Computational notebook: an 85-residue minibinder against an archaeal zinc ribbon domain

The target is a putative zinc ribbon domain-containing protein from Archaea, and the sequence shown may be one domain of it. Zinc ribbons are small folds in which cysteines typically hold a zinc ion. The structures here are computed, and so is every effect on binding, judged from how a structure prediction model rates the interface; nothing is measured.

Target sequence: MEGNPCESCNRPMHSEKNHGGGFAGNPYCDFCTDGDGNLNSFEEIRKGMVDFAVSRDDIGTREAQEVANQHLRKMPAWRHLYEAE

The site on the target has three parts. Around the cysteines, Cys9, Phe31 and Cys32 form a greasy patch, with the backbone of Asp30 and Thr33 exposed beside it. A helix offers Ile45, Gly48, Met49 and Phe52, edged by the polar or charged Glu44, Asp51, Ser55 and Arg56. Arg11, His14 and His71 add further polar ground.

Starting binder sequence: SRERILRRIRDYVMYHWMMGPLSPAEERELRRLLREYLRRFAPEDAEEVIRRIERLPSAELAAEELMSHYPEVHRIMKRLIFGHN

Computed backbone of the complex, before any changes:
């Protein structure tokens, strides 16, 4: 099995342990969840992606936020936050 | 330092999640970082674990195997990716 993508960050989940709370029915991975398998806040997840973009691409915070938003707007967990009316 | 190498590994792993498959050059560099970590910080197991991860079809799976094999690595990576203090 190729692993099911985490619905928060897209990480492929290859084993039961990769799922939040160690429960294979959890659509979110253990990196995106607390010890009980509950999804972390949007701001915590976005901050991690911003920090990655700053580190990887050596870019400013504004640009890094756009990189993070481009990814997160595609994620089932977060796309509703980008569908502002 | 240990975290410096793991931070570089983090950058490749998160790139894979966010941007898609790594290029062949990126695959080689991630595998090189994994071997460097093993030889420097887990030398007693290094060659056995290196042989195991070399059989895996992608460097992303190799990184997942490292985190699965060493709980300390998993804990640090979770903190570096989406963690807080």
């Amino acid at each position: 099995m190729e692993g099911n993508p985490c619905e928060s960050c897209n990480r492929p989940m290859h084993s039961e342990k990769n799922h939040g709370g160690g429960f294979a029915g959890n659509p979110y991975c253990d990196f995106c969840t607390d010890g009980d398998g509950n999804l972390n806040s949007f701001e915590e997840i976005r901050k991690g992606m911003v920090d990655f973009a700053v580190s990887r691409d050596d870019i400013g915070t504004r640009e890094a936020q756009e990189v993070a938003n481009q990814h997160l707007r595609k994620m089932p967990a977060w796309r509703h936050l980008y569908e502002a009316e | 330092s240990r975290e410096r190498i793991l931070r570089r590994i983090r950058d490749y792993v998160m790139y894979h999640w966010m941007m898609g498959p790594l290029s062949p050059a990126e695959e080689r560099e991630l595998r090189r970082l994994l071997r460097e970590y093993l030889r420097r910080f887990a030398p007693e197991d290094a060659e056995e674990v290196i042989r195991r991860i070399e059989r895996l079809p992608s460097a992303e799976l190799a990184a997942e195997e490292l985190m699965s094999h060493y709980p300390e690595v998993h804990r640090i990576m979770k903190r570096l990716i989406f963690g807080h203090n």

The starting binder is helical. Its helix 1 lies along the target's helix and reaches Arg11 and Phe31 through Trp17. Its helix 4 meets Arg11, His14 and Phe31, and its helix 5 covers the cysteine patch, chiefly with Phe82. This design is the first current lead, and each variant below is built on the lead of its moment.

1. The mutations are D11Q, H16N, W17Y and E64V. In the lead, Asp11 hydrogen-bonds to target Ser55 and lies against Phe52 and Arg56; His16 only grazes Pro12. Trp17 covers Cys9, Arg11 and Phe31, and its backbone hydrogen-bonds to Asn10. Glu64 forms a salt bridge with target Arg11. Together the four mutations likely make a much looser binder than the current lead, which stays. The model finds no reliable placement, so no new contacts can be read. A plausible factor is that valine cannot replace glutamate's charge opposite target Arg11.

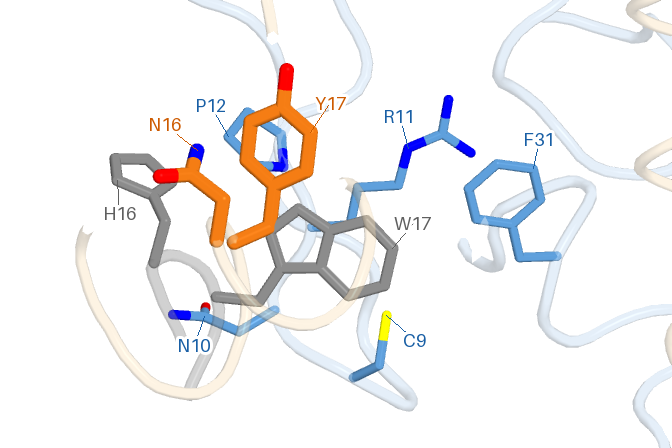
Close-up of W17Y and H16N, with the old side chains gray, the new ones orange, and target residues Cys9, Asn10, Arg11, Pro12 and Phe31 blue. Only one of the repeated predictions is pictured each time, with dashes for its possible hydrogen bonds; some don't hold up in repeat predictions, and the text doesn't count them.

2. The mutations are R10Y and D11L, neighbors on helix 1. Arg10 hydrogen-bonds to target Ser55; Asp11 does the same and also touches Phe52 and Arg56. Annotation for the binder: this pair is predicted to make it bind the target much worse, and the lead is unchanged. Again the pose is too uncertain to give contacts. The likely reason is that two charged side chains give way to an uncharged and a greasy one where the target presents Ser55 and Arg56.

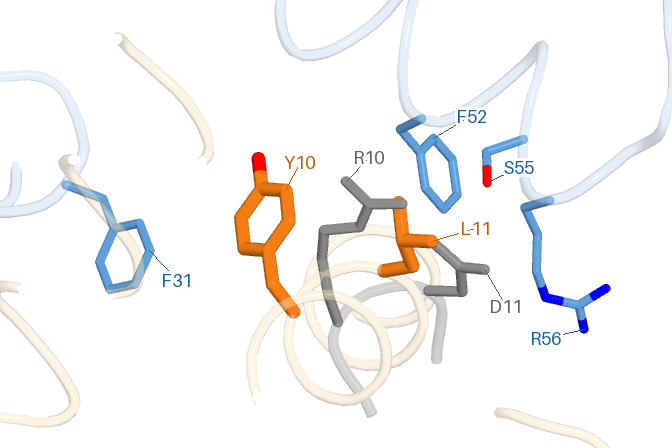
Close-up of D11L and R10Y beside target residues Phe31, Phe52, Ser55 and Arg56.

3. The mutations are M14S, L61V, M67E and I81A. All four old residues make greasy contacts: Met14 with target Met49 and Phe52, Leu61 with His14, and both Met67 and Ile81 with Phe31. The entry for this variant lists its predicted effect on binding as strongly unfavorable, so the lead stands. No trustworthy pose emerges. Small, polar serine and charged glutamate probably suit these greasy neighbors poorly, though the set cannot show which mutation matters most.

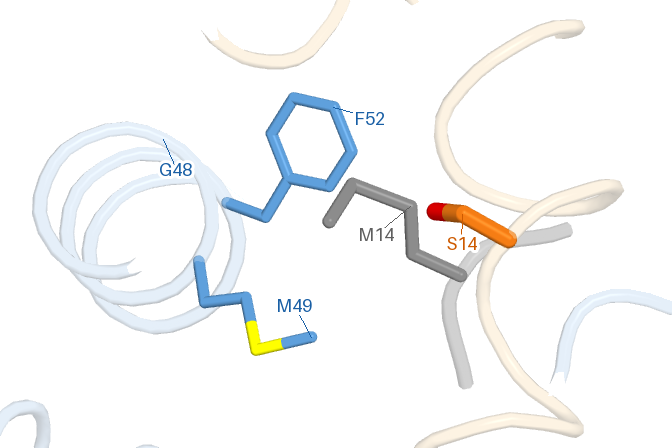
Close-up of M14S beside target residues Gly48, Met49 and Phe52.

4. The mutations are M18L and F82I. Met18 rests on target Phe52 and His71, while Phe82 spans Cys9, Phe31, Cys32, Ile45, Gly48 and Met49. With both in place, the binder is predicted to roughly match the current lead, which is kept. Leu18 holds both of its predecessor's contacts. Ile82 keeps only Cys32, and Arg10 loses its hydrogen bond to Ser55. So many lost contacts at no predicted cost is something the contacts do not explain.

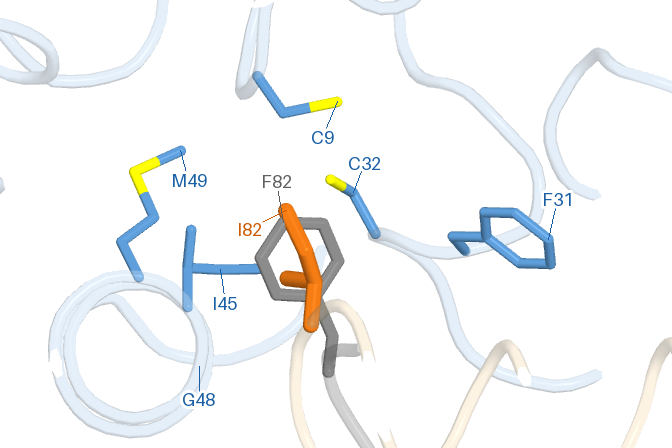
Close-up of F82I beside target residues Cys9, Phe31, Cys32, Ile45, Gly48 and Met49.

5. The mutations are W17K and K78I. Trp17 has the contacts described in the first variant. Lys78, on helix 5, reaches the backbone of target Asp30 and Thr33 with side-chain hydrogen bonds and also lies along Phe31. For this variant, the interface with the target is predicted to bind much worse, and the lead remains. The model cannot place the binder with confidence. The swap likely puts a positive charge near target Arg11 and removes the side chain that bonded to the Asp30 and Thr33 backbone.

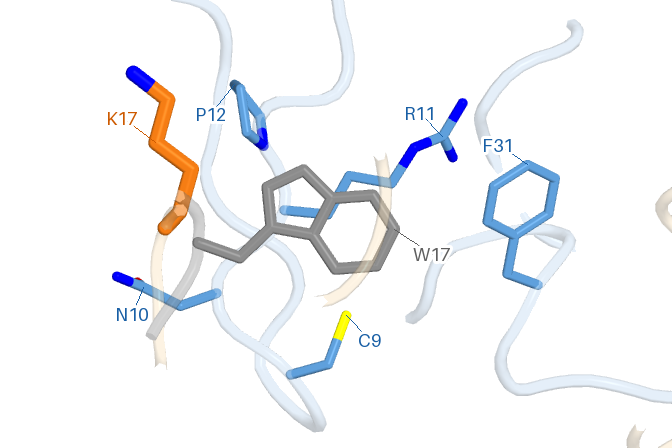
Close-up of W17K beside target residues Cys9, Asn10, Arg11, Pro12 and Phe31.

6. The mutations are S68A and I81A. Ser68 has no steady contact with the target; Ile81 sits against target Phe31. This variant's affinity is estimated to be higher than that of the current lead, so it becomes the new lead, carrying both mutations. Ala81 still touches Phe31, Met77 now joins it there, and Arg10 loses its bond to Ser55. The smaller alanine may leave room for Met77, but the pair was tested together, so neither mutation can claim the gain.

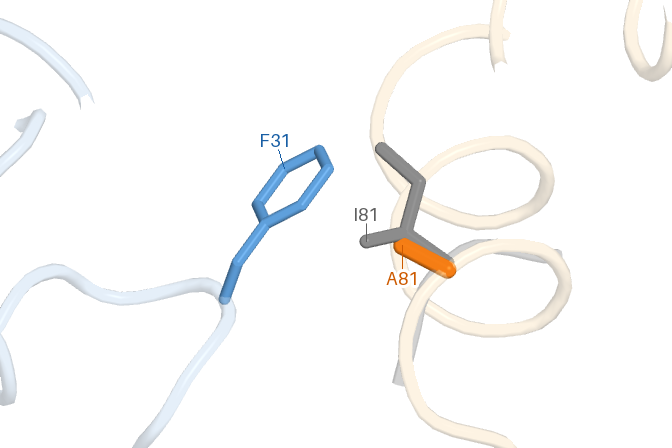
Close-up of I81A beside target residue Phe31.

7. The mutations are E60D, L61Q, K78H and F82W. Glu60 hydrogen-bonds to target His14, and Leu61 lies against the same histidine. Lys78 bonds to the backbone of Asp30 and Thr33, and Phe82 fills the cysteine patch. The four likely make a much looser binder than the current lead, which stays. Asp60 merely comes near Pro12 and His14. Gln61 keeps its contact, His78 keeps only Phe31, and Trp82 loses Ile45 but gains a side-chain hydrogen bond to the backbone of Phe31. Asp11's bond to Ser55 goes, as do the contacts of Met14 with Met49 and Trp17 with Cys9. Aspartate, one carbon shorter, probably falls short of His14.

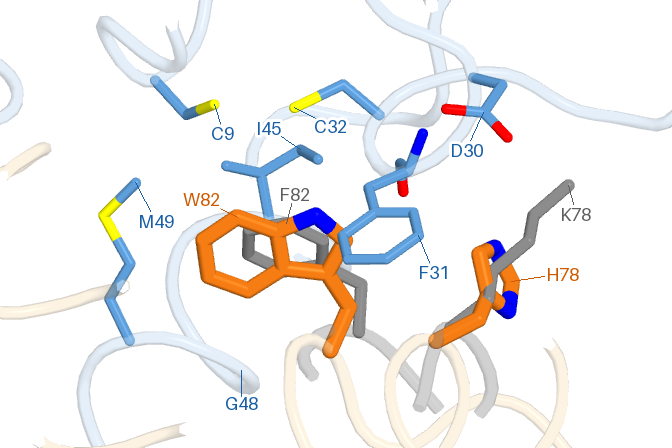
Close-up of F82W and K78H beside target residues Cys9, Asp30, Phe31, Cys32, Ile45, Gly48 and Met49.

8. The mutations are Y15F, E60D, A81I and H84Y. Tyr15 rests on target Phe52 and Arg56, Glu60 bonds to His14, Ala81 touches Phe31, and His84 skirts Glu44. Annotation for the binder: this set is predicted to make it bind the target much worse, and the lead is retained. Phe15 keeps only Arg56, Asp60 again loses its bond, Ile81 still meets Phe31, and Tyr84 moves onto Asn40. Met77 leaves Phe31, Asp11 leaves Arg56, and Phe82 leaves Cys9. The bulk of the restored isoleucine may crowd Met77 away from Phe31.

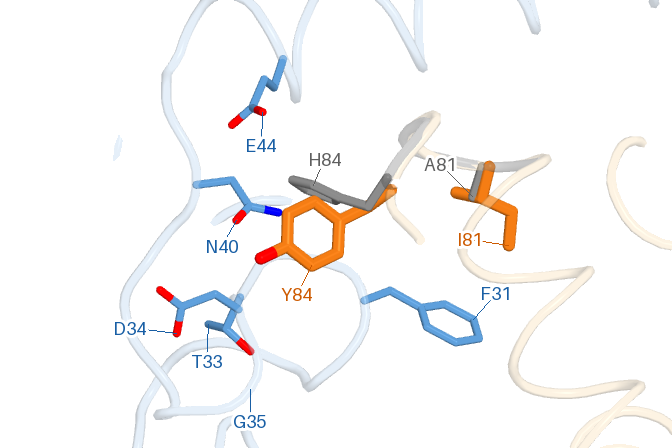
Close-up of H84Y and A81I beside target residues Phe31, Thr33, Asp34, Gly35, Asn40 and Glu44.

9. The mutations are R7N and F82L. Arg7 just reaches target Ser55, while Phe82 covers the cysteine patch and the adjoining helix. The entry for this variant lists its predicted effect on binding as strongly unfavorable; the lead holds. Asn7 stays near Ser55. Leu82 has only loose proximity to Phe31, Asn40 and Gly48, and Trp17 loses Cys9. Losing the broad aromatic ring may contribute, but F82I lost much the same cover without a predicted penalty, so the contacts leave this result partly unexplained.

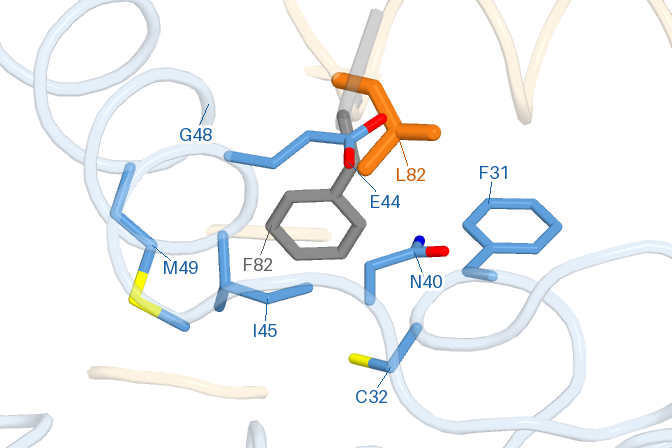
Close-up of F82L beside target residues Phe31, Cys32, Asn40, Glu44, Ile45, Gly48 and Met49.

10. The mutations are M77Q and G83R. Met77 lies on target Phe31; Gly83, in the tail after helix 5, has no steady contact. With both in place, the binder is predicted to underperform the current lead, which stays. Gln77 still touches Phe31, and Arg83 finds no steady partner. A polar side chain is probably a poorer match than methionine for an aromatic ring, though G83R may share the cost.

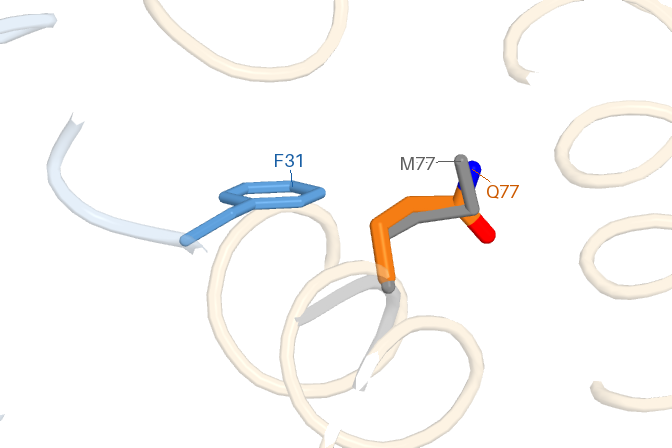
Close-up of M77Q beside target residue Phe31.

11. The mutations are R10K, E60Q, K78E and H84N. In this lead Arg10 hovers near target Asp51, Phe52 and Ser55 without a firm contact. Glu60 bonds to His14, Lys78 to the backbone of Asp30 and Thr33, and His84 skirts Glu44. For this variant, the interface with the target is predicted to bind much worse, and the lead is unchanged. No dependable pose results. Replacing Lys78 with glutamate likely sets a negative charge close to target Asp30.

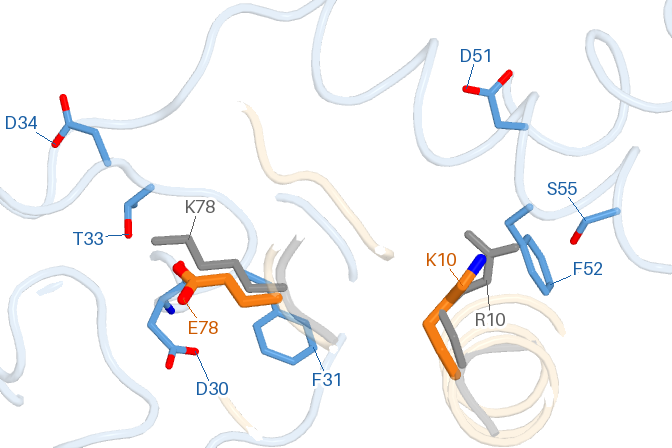
Close-up of K78E and R10K beside target residues Asp30, Phe31, Thr33, Asp34, Asp51, Phe52 and Ser55.

12. The mutations are M18L, R51E, M67V and H84N. Met18 touches target Met49, Phe52 and His71, and its backbone hydrogen-bonds to His71. The binder's Arg51 has no steady contact, Met67 lies on Phe31, and His84 skirts Glu44. This variant's affinity is estimated to be higher than that of the current lead, and all four mutations carry forward. Leu18, Val67 and Asn84 keep the old contacts, and Glu51 still has none. Elsewhere, binder Arg7 and Arg10 both gain salt bridges with target Asp51, while Asp11 leaves Phe52. These opposite-charge pairs may explain the gain, but which mutation brings them about is unclear.

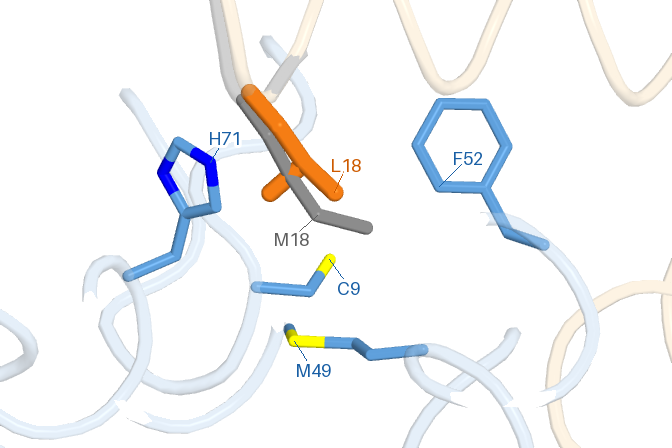
Close-up of M18L beside target residues Cys9, Met49, Phe52 and His71.

13. The mutations are L18M, which restores the earlier methionine, and L80M. Leu18 has the contacts just described, and Leu80 passes near target Asp51. Together they likely make a looser binder than the current lead, which stays. Met18 keeps its greasy contacts but loses the backbone hydrogen bond to His71. Met80 has no steady contact, Asp11 regains Phe52, and Arg7 loses its salt bridge with Asp51. That lost charge pair is a likely contributor.

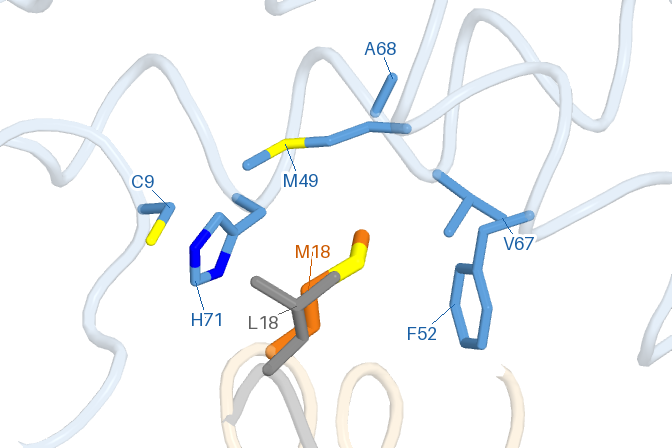
Close-up of L18M beside target residues Cys9, Met49, Phe52, Val67, Ala68 and His71.

14. The mutations are R10Y, P57A, E60D and H74G. Arg10 forms a salt bridge with target Asp51, Pro57 touches nothing steadily, and Glu60 and His74 hydrogen-bond to His14 and Asp30. Annotation for the binder: this set is predicted to make it bind the target much worse, and the lead stands. The whole pose shifts. Tyr10 now lies on Phe31 and its side chain bonds to the backbone there, while positions 57, 60 and 74 have no steady contact. Tyr12, Val13 and Met14 move onto Phe52, Phe31 and Cys9 respectively. Met14 leaves Phe52, Arg7 loses Asp51, and Asp11 loses Ser55. Tyrosine cannot supply the positive charge that paired with Asp51, a probable part of the cost.

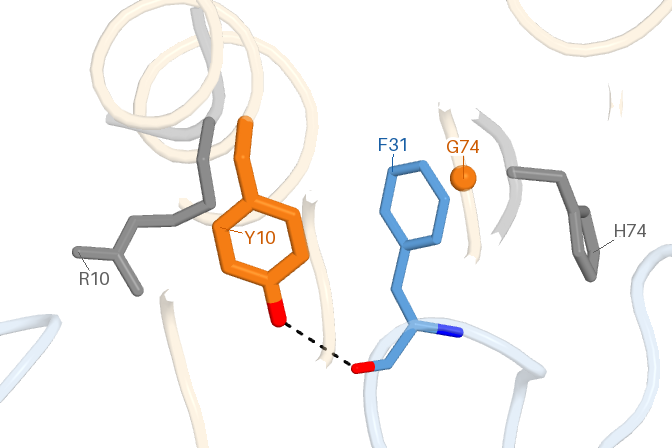
Close-up of R10Y and H74G beside target Phe31, with the old binder laid onto the new pose.

15. The mutations are M19E and F41Y. Met19 lies against target His71; Phe41, on helix 2, has no steady contact. The entry for this variant lists its predicted effect on binding as favorable, so it becomes the current lead with both mutations. Glu19 hydrogen-bonds to His71, and Tyr41 remains without a steady contact. Leu18's backbone bond to His71 and Phe82's contact with Met49 are lost. An acidic side chain probably suits the polar histidine better than methionine does, though F41Y came along with it.

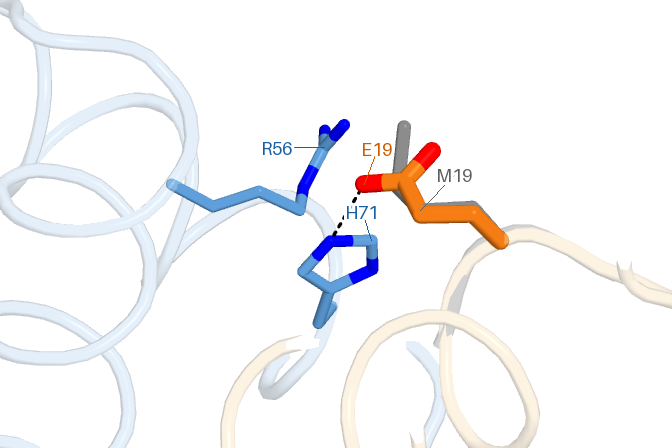
Close-up of M19E beside target residues Arg56 and His71.

16. The mutations are K78Q and A81K. Lys78 bonds to the backbone of target Asp30 and Thr33 and touches Phe31, which Ala81 also meets. With both in place, the binder is predicted to fall far short of the current lead, which stays. The pose shifts: Gln78 keeps only Phe31, and Lys81 comes no more than close to Glu44. Arg10 moves onto Phe31, and Asp11 and Tyr12 onto Phe52. The salt bridges of Arg7 and Arg10 with Asp51 vanish, as does Asp11's bond to Ser55. Glutamine, shorter and uncharged, likely cannot do lysine's work at position 78.

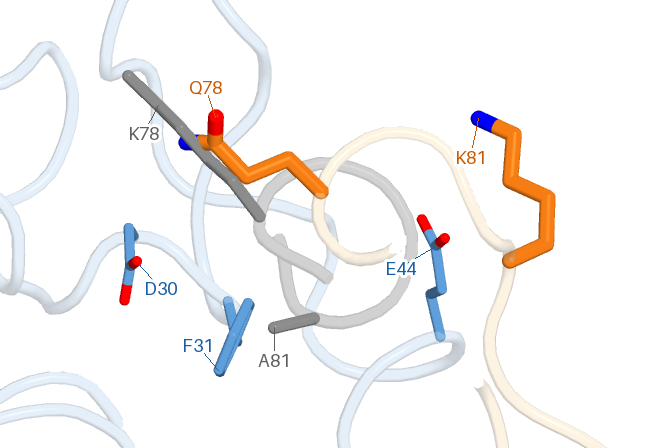
Close-up of K78Q and A81K beside target residues Asp30, Phe31 and Glu44, with the old binder laid onto the new pose.

17. The mutations are M77F and A81K, and both old residues lie on target Phe31. For this variant, the interface with the target is predicted to bind much worse, and the lead is kept. Phe77 still touches Phe31, and Lys81 reaches both Phe31 and Cys9, while Phe82 loses Cys9 and Gly48. The larger side chains at 77 and 81 may be displacing Phe82 from part of its patch.

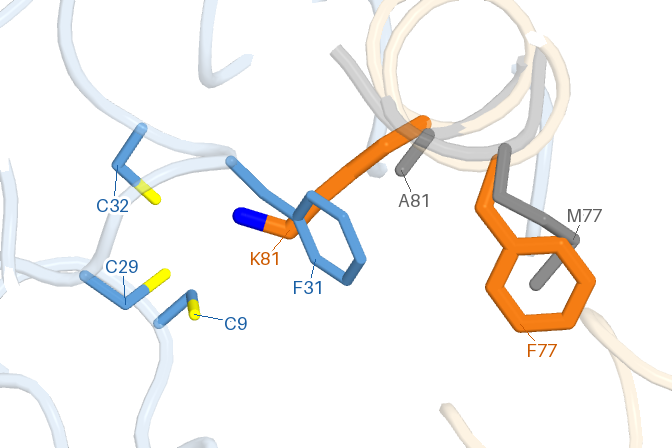
Close-up of A81K and M77F beside target residues Cys9, Cys29, Phe31 and Cys32.

18. The mutations are R10N, E19Q, E60T and E64W. Arg10 pairs with target Asp51 and Glu64 with Arg11, both as salt bridges; Glu19 hydrogen-bonds to His71 and Glu60 to His14. This variant's affinity is estimated to be far lower than that of the current lead, which stays. The model commits to no clear pose. Four charged side chains are lost at once, including both salt-bridge partners, and that is the likeliest reason.

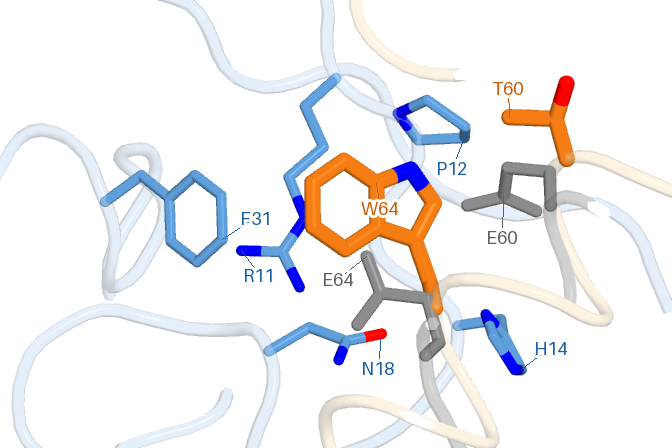
Close-up of E64W and E60T beside target residues Arg11, Pro12, His14, Asn18 and Phe31.

The overall best is therefore the variant with M19E and F41Y, built on S68A, I81A, M18L, R51E, M67V and H84N. It is predicted to bind far better than the starting design.

Final binder sequence: SRERILRRIRDYVMYHWLEGPLSPAEERELRRLLREYLRRYAPEDAEEVIERIERLPSAELAAEELVAHYPEVHRIMKRLAFGNN

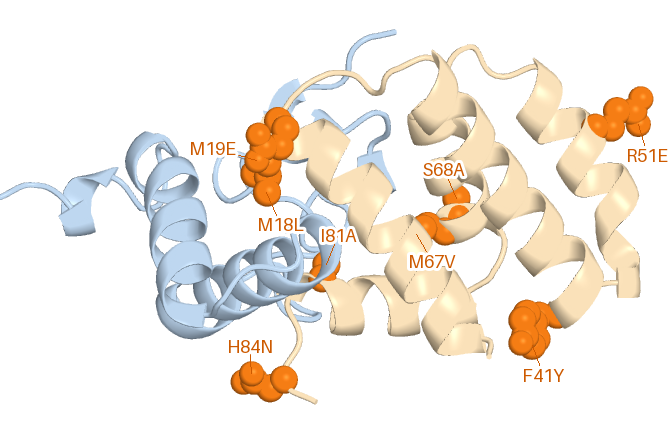
The whole final complex, with the target pale blue, the binder pale orange, and the side chains that differ from the start shown as orange spheres.

What this target wants from a binder, as far as the predictions go, is a greasy core with well-placed charges around it. Over target Phe31 and the cysteines, they favor keeping Trp17, Met77 and Phe82. Every replacement tried at 17 or 77 sits in a losing set; at 82, tryptophan and leucine do too, but isoleucine came out even, so that position is less settled. Position 81 appears to prefer small alanine, since isoleucine and lysine there accompany losses. Valine at 67 and leucine at 18 also sit well in the best design.

Around this core, the predictions favor long side chains of the right charge. Lys78 looks important for reaching the backbone of Asp30 and Thr33: isoleucine, histidine, glutamate and glutamine all appear in much weaker variants. Arg7 and Arg10 suit target Asp51, Asp11 suits Ser55, and Glu64 suits Arg11. Glu60 serves His14, where even aspartate seems too short, and Glu19 serves His71.

What to avoid, on this evidence, is removing those charges, putting a positive charge at 17 or a negative one at 78, or adding bulk at 81. Most mutations were tested in groups, so these are preferences to retest one at a time, and whether any of these designs truly binds remains unknown.